The target is an ArnR1-like winged helix-turn-helix domain-containing protein from Bacillota.

Target sequence: MLLPSRMAVLNQMYDEKTVNVDSVMDALRADYGNEKQFNSKMYLDHLLALEANGLVEMSSYNLDEKDNLVMHYAITEDGRHTVDKYVDQKYRRN

Starting minibinder sequence: EKELSISFAEMSESLFEFIKKGFDEFRKLSSSDRFSFIQKKIKKFSSKSDKEIIFAAFYSLQKLLNLN

Predicted starting complex, target first:
Amino acid sequence: MLLPSRMAVLNQMYDEKTVNVDSVMDALRADYGNEKQFNSKMYLDHLLALEANGLVEMSSYNLDEKDNLVMHYAITEDGRHTVDKYVDQKYRRN
Amino acid sequence: EKELSISFAEMSESLFEFIKKGFDEFRKLSSSDRFSFIQKKIKKFSSKSDKEIIFAAFYSLQKLLNLN
């Protein structure tokens, strides 16, 4: 059973140094690519919400070759603890 | 690459006034439009340090608005 997409983003970041919207979507495309909300706007909203809750932080940004803003995020200590707790809760229900 | 740690004390007076006027516009935007706004403002400046100050200011404001 798949994690909720926002938690899947956080889980994907557990072992990564940083992600951006495109890289996390690429990593999740196999499992989530057919969902209605699989788009850049929704995945940016996931990262913003995770940051608002202190689970990730924006570490840097750049403008790409088309002058699009690209923001890079890393998981925080609280984010890692949240992934650990959420996985344990899922196992309890199974 | 540089983290969002630049203080407002490091910016020129003209850059400060530019950012201050932009805050009123930024507050009125939906969350989905805010990052297009930041991109547009950054593109108006050629100085890398000015771009970073602008990004830091509006990204920090976005974080405050999301807390409220």

All structures here, and every rise or fall in binding, are computed predictions that no measurement has confirmed.

## Position 32

What happens if we change the binder's serine 32 to valine? Computed binding goes down. Ser32, on helix 2, has no steady contact with the target, and the valine version cannot be placed on the target reliably, so the contacts offer no explanation. The starting design remains our baseline, the best design so far.

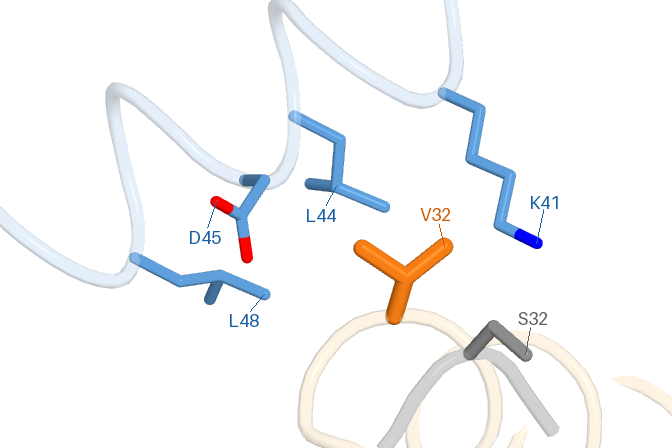
Serine 32 to valine, with the old side chain in gray, the new one in orange and the target's Lys41, Leu44, Asp45 and Leu48 in blue. The close-ups each come from a single predicted structure, whose polar contacts are dashed; the text follows the consensus of the predictions, so the two can differ.

## Positions 1, 52 and 63

How about glutamate 1 to glutamine, glutamate 52 to valine and lysine 63 to histidine, all together? Computed binding drops sharply, and the baseline stands.

Glu1 lies in a binder loop with no steady partner. On helix 3, Glu52 rests against the target's Tyr61 and makes a backbone hydrogen bond to it, while Lys63 forms a salt bridge with the target's Glu51. The new design has no trustworthy bound model. A mostly neutral histidine would probably weaken that bridge, but we cannot single out one swap.

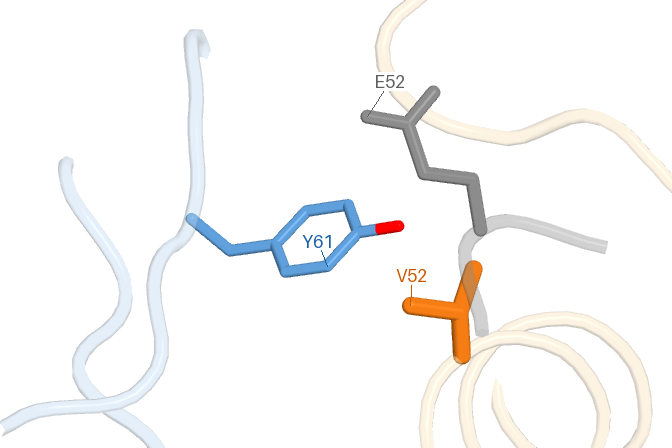
Glutamate 52 to valine, beside the target's Tyr61.

## Positions 3, 5 and 31

Suppose we change glutamate 3 to proline, serine 5 to aspartate and serine 31 to methionine: which way does it go? Computed binding goes up by a wide margin, and this design becomes the baseline.

None of the old residues holds a steady contact. Now Pro3, in the binder's opening loop, lies along the target's strand residues Met58, Ser59, Ser60 and Tyr61. On helix 2, Met31 meets the target's Leu48, and its neighbor Ser32 reaches the target's Lys41. The binder's Asp5 finds no lasting partner. Added nonpolar contact plausibly helps, though we cannot divide the credit among the swaps.

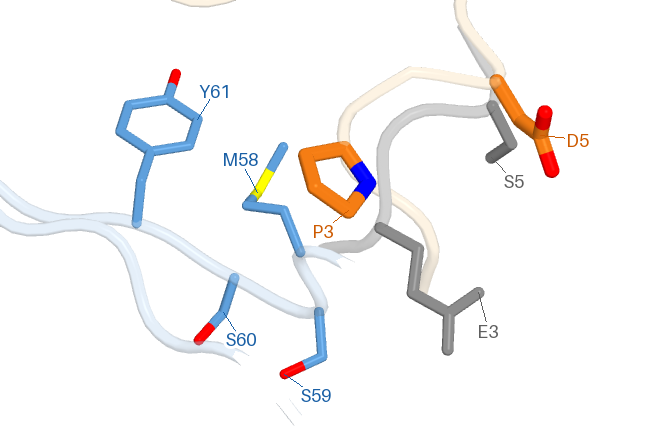
Glutamate 3 to proline and serine 5 to aspartate, with the target's Met58, Ser59, Ser60 and Tyr61.

## Position 59

What would you expect from tyrosine 59 to arginine, on helix 3? The result is a large fall in computed binding, so tyrosine stays.

Tyr59 hydrogen-bonds to the target's Glu51 and Tyr73 and sits against its Glu51, Met58 and Met71. Arginine trades all of this for a salt bridge with Glu51. The binder's Met31 and Lys43 gain contacts, but its Pro3 loses most of the target strand. A charge pair seems a poor replacement for a ring that suits the methionines and carries a hydroxyl for the polar partners.

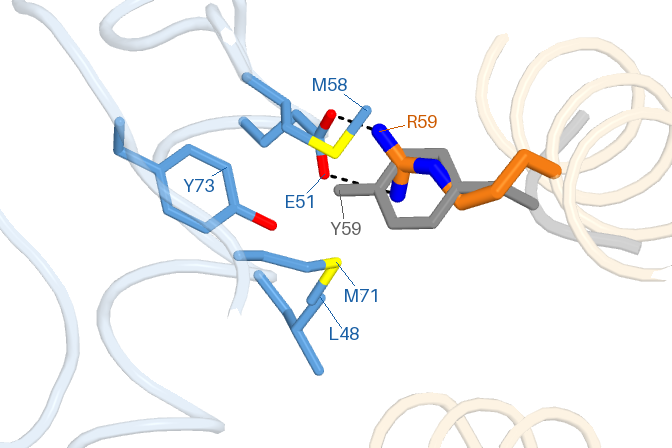
Tyrosine 59 to arginine, among the target's Leu48, Glu51, Met58, Met71 and Tyr73.

## Positions 32, 45 and 67

Where do serine 32 to valine, phenylalanine 45 to leucine and leucine 67 to alanine take us? They send computed binding far down, and none is kept.

Binder positions 45, in a loop, and 67, on helix 3, have no steady target contact before or after. Val32 keeps the target's Lys41 and adds its Asp45. Despite gains at the binder's Lys43 and Lys51, Pro3 loses the target's Tyr61, and Tyr59 loses the target's Met71 and the hydrogen bond to its Tyr73. The binder may be sitting differently, but this design alone cannot say which swap is responsible.

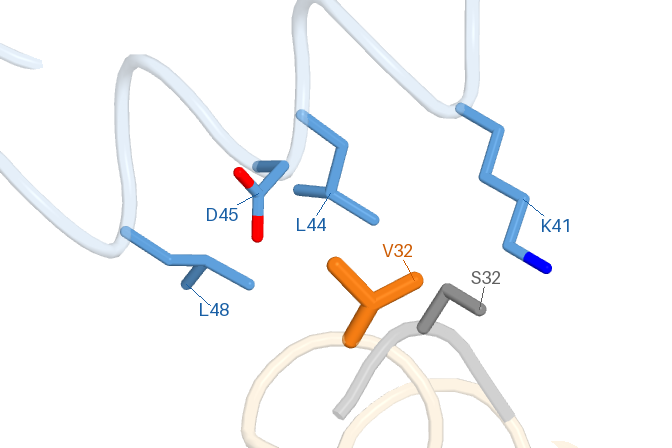
Serine 32 to valine, near the target's Lys41, Leu44, Asp45 and Leu48.

## Position 56

What does a larger side chain do on helix 3, with alanine 56 to leucine? Computed binding falls steeply, and the baseline keeps alanine.

Ala56 has no steady partner, whereas leucine reaches the target's Tyr61. The binder's opening loop shifts: Glu1 and Lys2 pick up contacts, while Pro3 leaves the target's Met58, Ser59 and Tyr61. Leucine appears to compete with proline for the space around Tyr61, so a new contact can cost more than it brings.

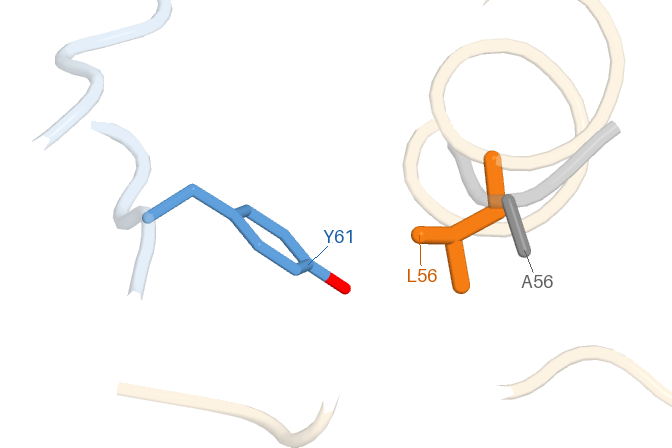
Alanine 56 to leucine, next to the target's Tyr61.

## Positions 32, 43 and 62

And if we combine serine 32 to valine, lysine 43 to asparagine and glutamine 62 to histidine? Computed binding declines, leaving the baseline as it is.

Val32 touches the target's Lys41 and Leu44. On helix 3, His62 hydrogen-bonds to the target's Glu51, where glutamine only grazes its Leu48. On helix 2, however, Asn43 keeps little of lysine's contact with the target's Asp67. Some contacts appear elsewhere, but Pro3 loses the target's Met58 and Ser59, and Phe35 loses the target's Leu44. The losses seem to outweigh the gains, with no single swap to blame.

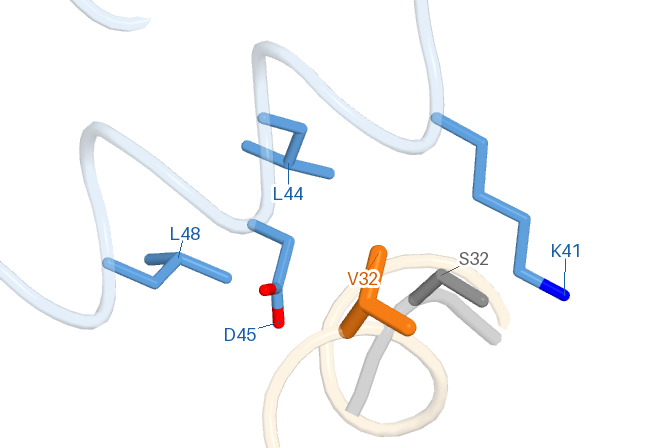
Serine 32 to valine, shown with the target's Lys41, Leu44, Asp45 and Leu48.

## Position 43

What follows from reversing a charge, with lysine 43 to glutamate? Computed binding goes down a long way, and lysine is retained. Lys43 lies against the target's Asp67, and with glutamate no dependable bound arrangement emerges. Repulsion between the negative side chains is a reasonable inference.

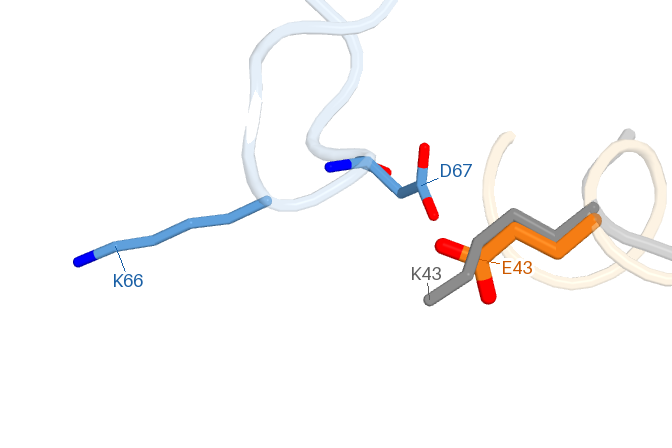
Lysine 43 to glutamate, laid onto the earlier design's pose beside the target's Lys66 and Asp67.

## Position 32

How does serine 32 to valine fare alone, now that the baseline carries Pro3, Asp5 and Met31? It lowers computed binding greatly and is set aside.

Valine adds the target's Asp45 to serine's contact with its Lys41, and the binder's Lys43 and Lys51 gain interactions. But Pro3 comes away from the target's Ser59 and Tyr61, and the binder's Leu4 from the target's Met58. A small swap on helix 2 may be shifting the whole binder at the opening loop's expense.

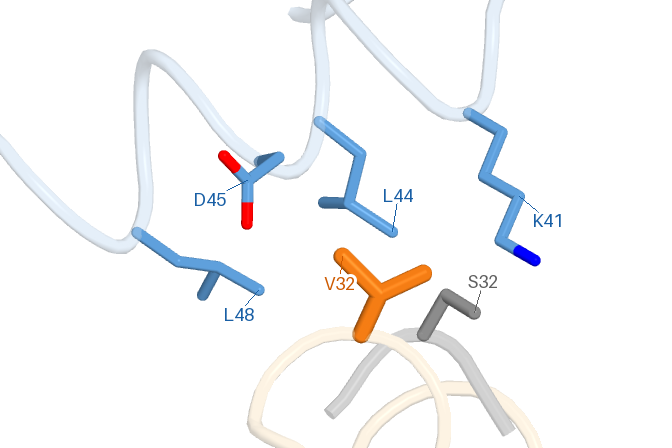
Serine 32 to valine, alongside the target's Lys41, Leu44, Asp45 and Leu48.

## Position 35

What about phenylalanine 35 to isoleucine, on helix 2? Computed binding rises, and Ile35 joins the baseline.

Phenylalanine touches the target's Leu44, Leu48, Leu69 and Met71, and isoleucine keeps all but Leu69. Nearby, the binder's Met31 gains the target's Ala49, while Ser32 meets the target's Leu44 and hydrogen-bonds to its Asp45. The smaller side chain, still hydrophobic, probably lets this end of the helix settle closer.

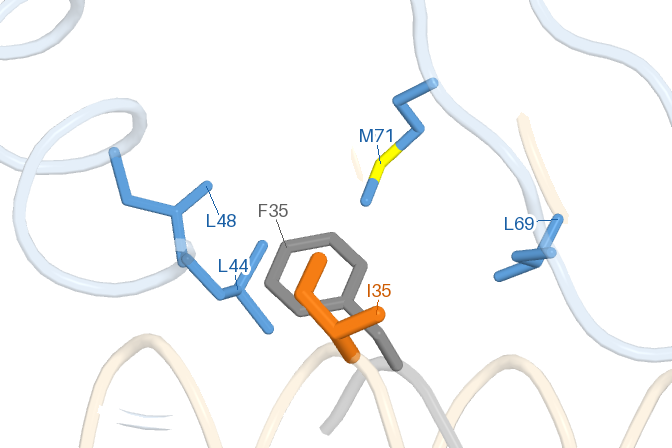
Phenylalanine 35 to isoleucine, among the target's Leu44, Leu48, Leu69 and Met71.

## Position 60

Does changing the binder's serine 60 to threonine move anything? Computed binding is about the same, and we keep serine. Neither residue at this helix 3 position steadily touches the target, so the extra methyl group presumably has little to act on.

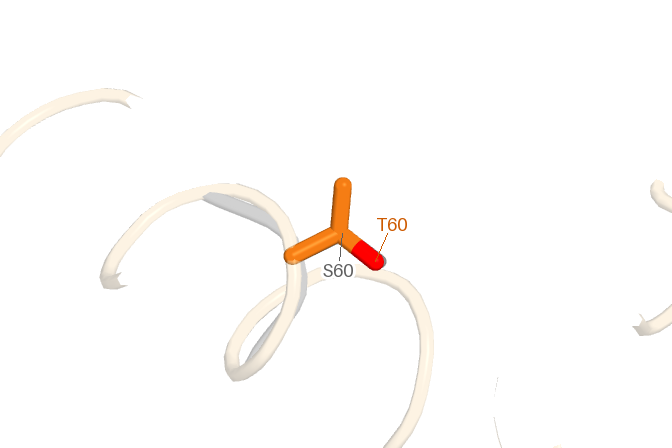
Serine 60 to threonine on the binder, with no target residue close enough to draw.

## Position 4

What comes of leucine 4 to glutamate, in the opening loop? Down goes computed binding, so leucine remains.

Leu4 leans on the target's Met58, but glutamate finds no steady partner, and the neighboring Pro3 loses the target's Ser59 and Tyr61. Leucine likely helps fasten the loop through a nonpolar contact that a charged side chain serves poorly.

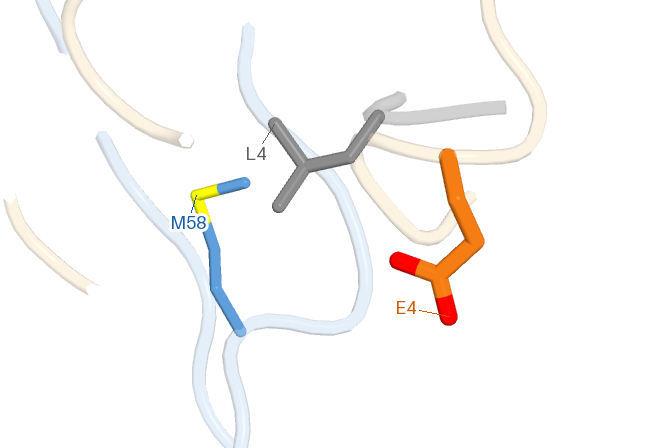
Leucine 4 to glutamate, beside the target's Met58.

## Position 20

What should we predict for a charge reversal on helix 1, lysine 20 to glutamate? Computed binding holds roughly level, and the baseline is unchanged. Neither side chain has a lasting target contact. Compare binder position 43, where the same swap is costly: the effect of a charge seems to depend on what it faces.

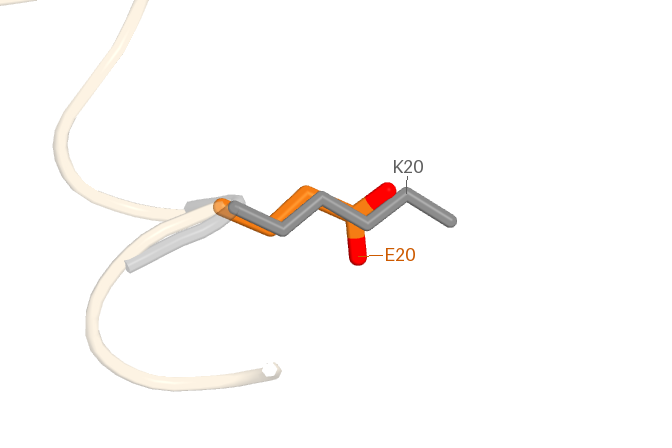
Lysine 20 to glutamate, with no target residue near enough to show.

## Position 32

With Ile35 in the baseline, what does serine 32 to valine do? Computed binding goes up, and Val32 is carried forward.

Serine touches the target's Lys41 and Leu44 and hydrogen-bonds to its Asp45. Valine gives up that bond but fits against all of these residues, while the binder's Asp33 loses a salt bridge to the target's Lys41. This time the opening loop keeps its contacts. Only Ile35 distinguishes this design from the last one with this swap, which suggests that the smaller neighbor lets valine fit without unseating the loop.

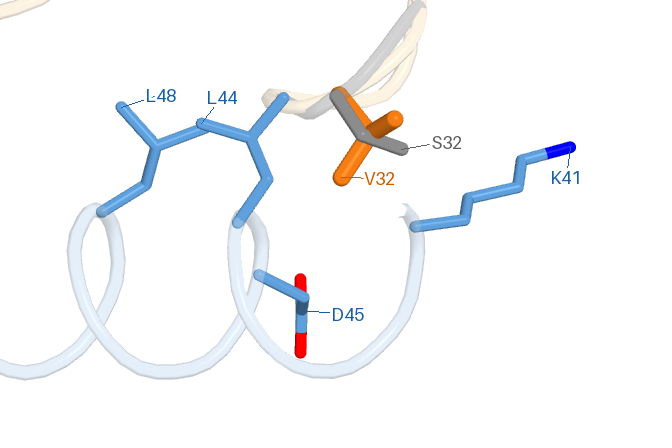
Serine 32 to valine, facing the target's Lys41, Leu44, Asp45 and Leu48.

## Position 56

How does alanine 56 to leucine behave alongside Val32 and Ile35? Computed binding decreases, and alanine stays.

Leucine again reaches the target's Tyr61, which alanine does not steadily touch, and Pro3 loses the target's Met58, Ser60 and Tyr61. The apparent competition with the loop survives the changes on helix 2.

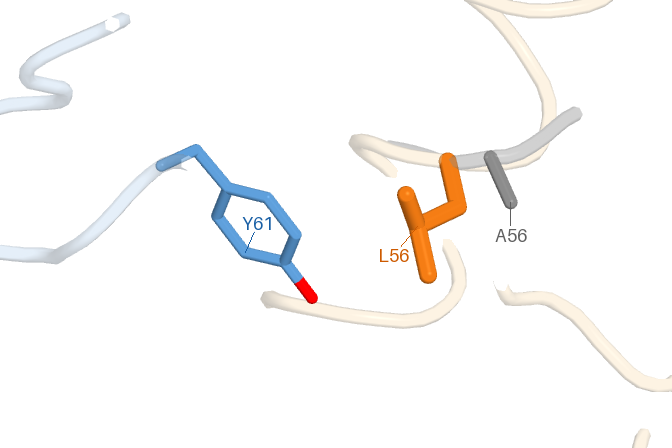
Alanine 56 to leucine, with the target's Tyr61.

## Position 39

What if we change glutamine 39 to phenylalanine, on helix 2? We see a large drop in computed binding, and the swap is discarded.

Gln39 nestles against the target's Asn68 and Leu69, hydrogen-bonding to the former and to the backbone of the latter. The phenylalanine design gives no reliable complex to inspect. Its side chain cannot make those bonds and is bulkier, and either could account for the loss.

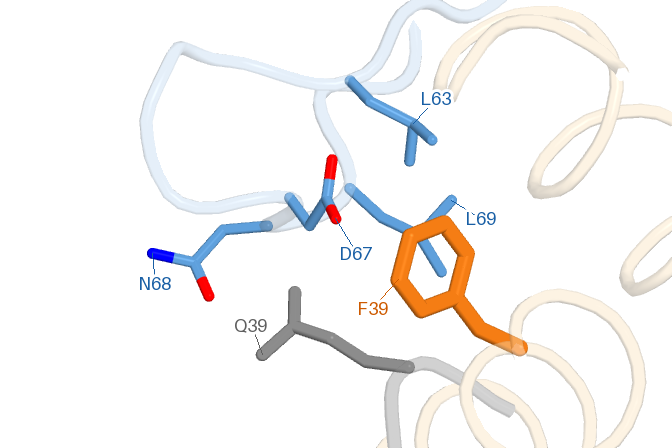
Glutamine 39 to phenylalanine, laid onto the earlier design's pose with the target's Leu63, Asp67, Asn68 and Leu69.

## Position 43

Which way does lysine 43 to arginine go? Computed binding hardly moves, so the baseline keeps lysine.

Lys43 contacts the target's Asp67 and Asn68, with a hydrogen bond to Asn68. Arginine preserves that bond and adds others to the backbone of the target's Lys66 and Asp67, while the binder's Lys51 loses the target's Leu63. Keeping the positive charge seems to matter more than adding hydrogen bonds.

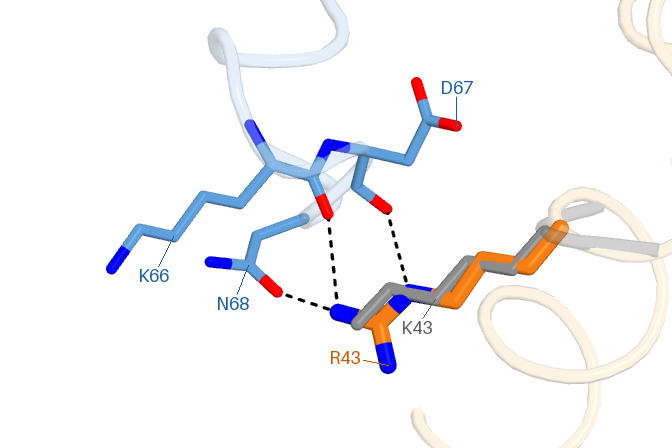
Lysine 43 to arginine, near the target's Lys66, Asp67 and Asn68.

## What the target wants

The best design overall carries Pro3, Asp5, Met31, Val32 and Ile35. Its computed binding is far above that of the start, and its interface is predicted with confidence.

Final sequence: EKPLDISFAEMSESLFEFIKKGFDEFRKLSMVDRISFIQKKIKKFSSKSDKEIIFAAFYSLQKLLNLN

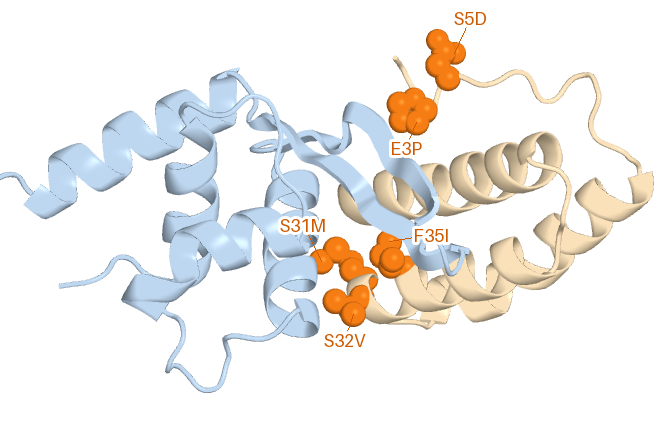
The whole final complex, with the target in pale blue, the binder in pale orange and side chains that differ from the start as orange spheres.

So what do the predictions favor? In the opening loop, they favor nonpolar Pro3 and Leu4 against the target strand around Met58. On helix 2, they favor hydrophobic Met31, Val32 and Ile35 against the target helix from Lys41 to Ala49, with valine helping only once isoleucine is in place. Further along, they favor the hydrogen-bonding amide of Gln39 at the target's Asn68 and Leu69, and lysine or arginine at binder position 43 beside the target's Asp67.

On helix 3, the predictions favor Tyr59, whose ring and hydroxyl suit the target's methionines and its Glu51 and Tyr73. The modelled interface also includes the binder's hydrophobic Ile38, Ile42 and Phe55 and salt bridges from its Lys51 and Lys63, though no swap tests these individually.

The predictions disfavor glutamate at binder positions 4 and 43, phenylalanine at 39, arginine at 59 and the bulk of leucine at 56. More broadly, they disfavor contacts gained at the price of pulling Pro3 away from the target's strand.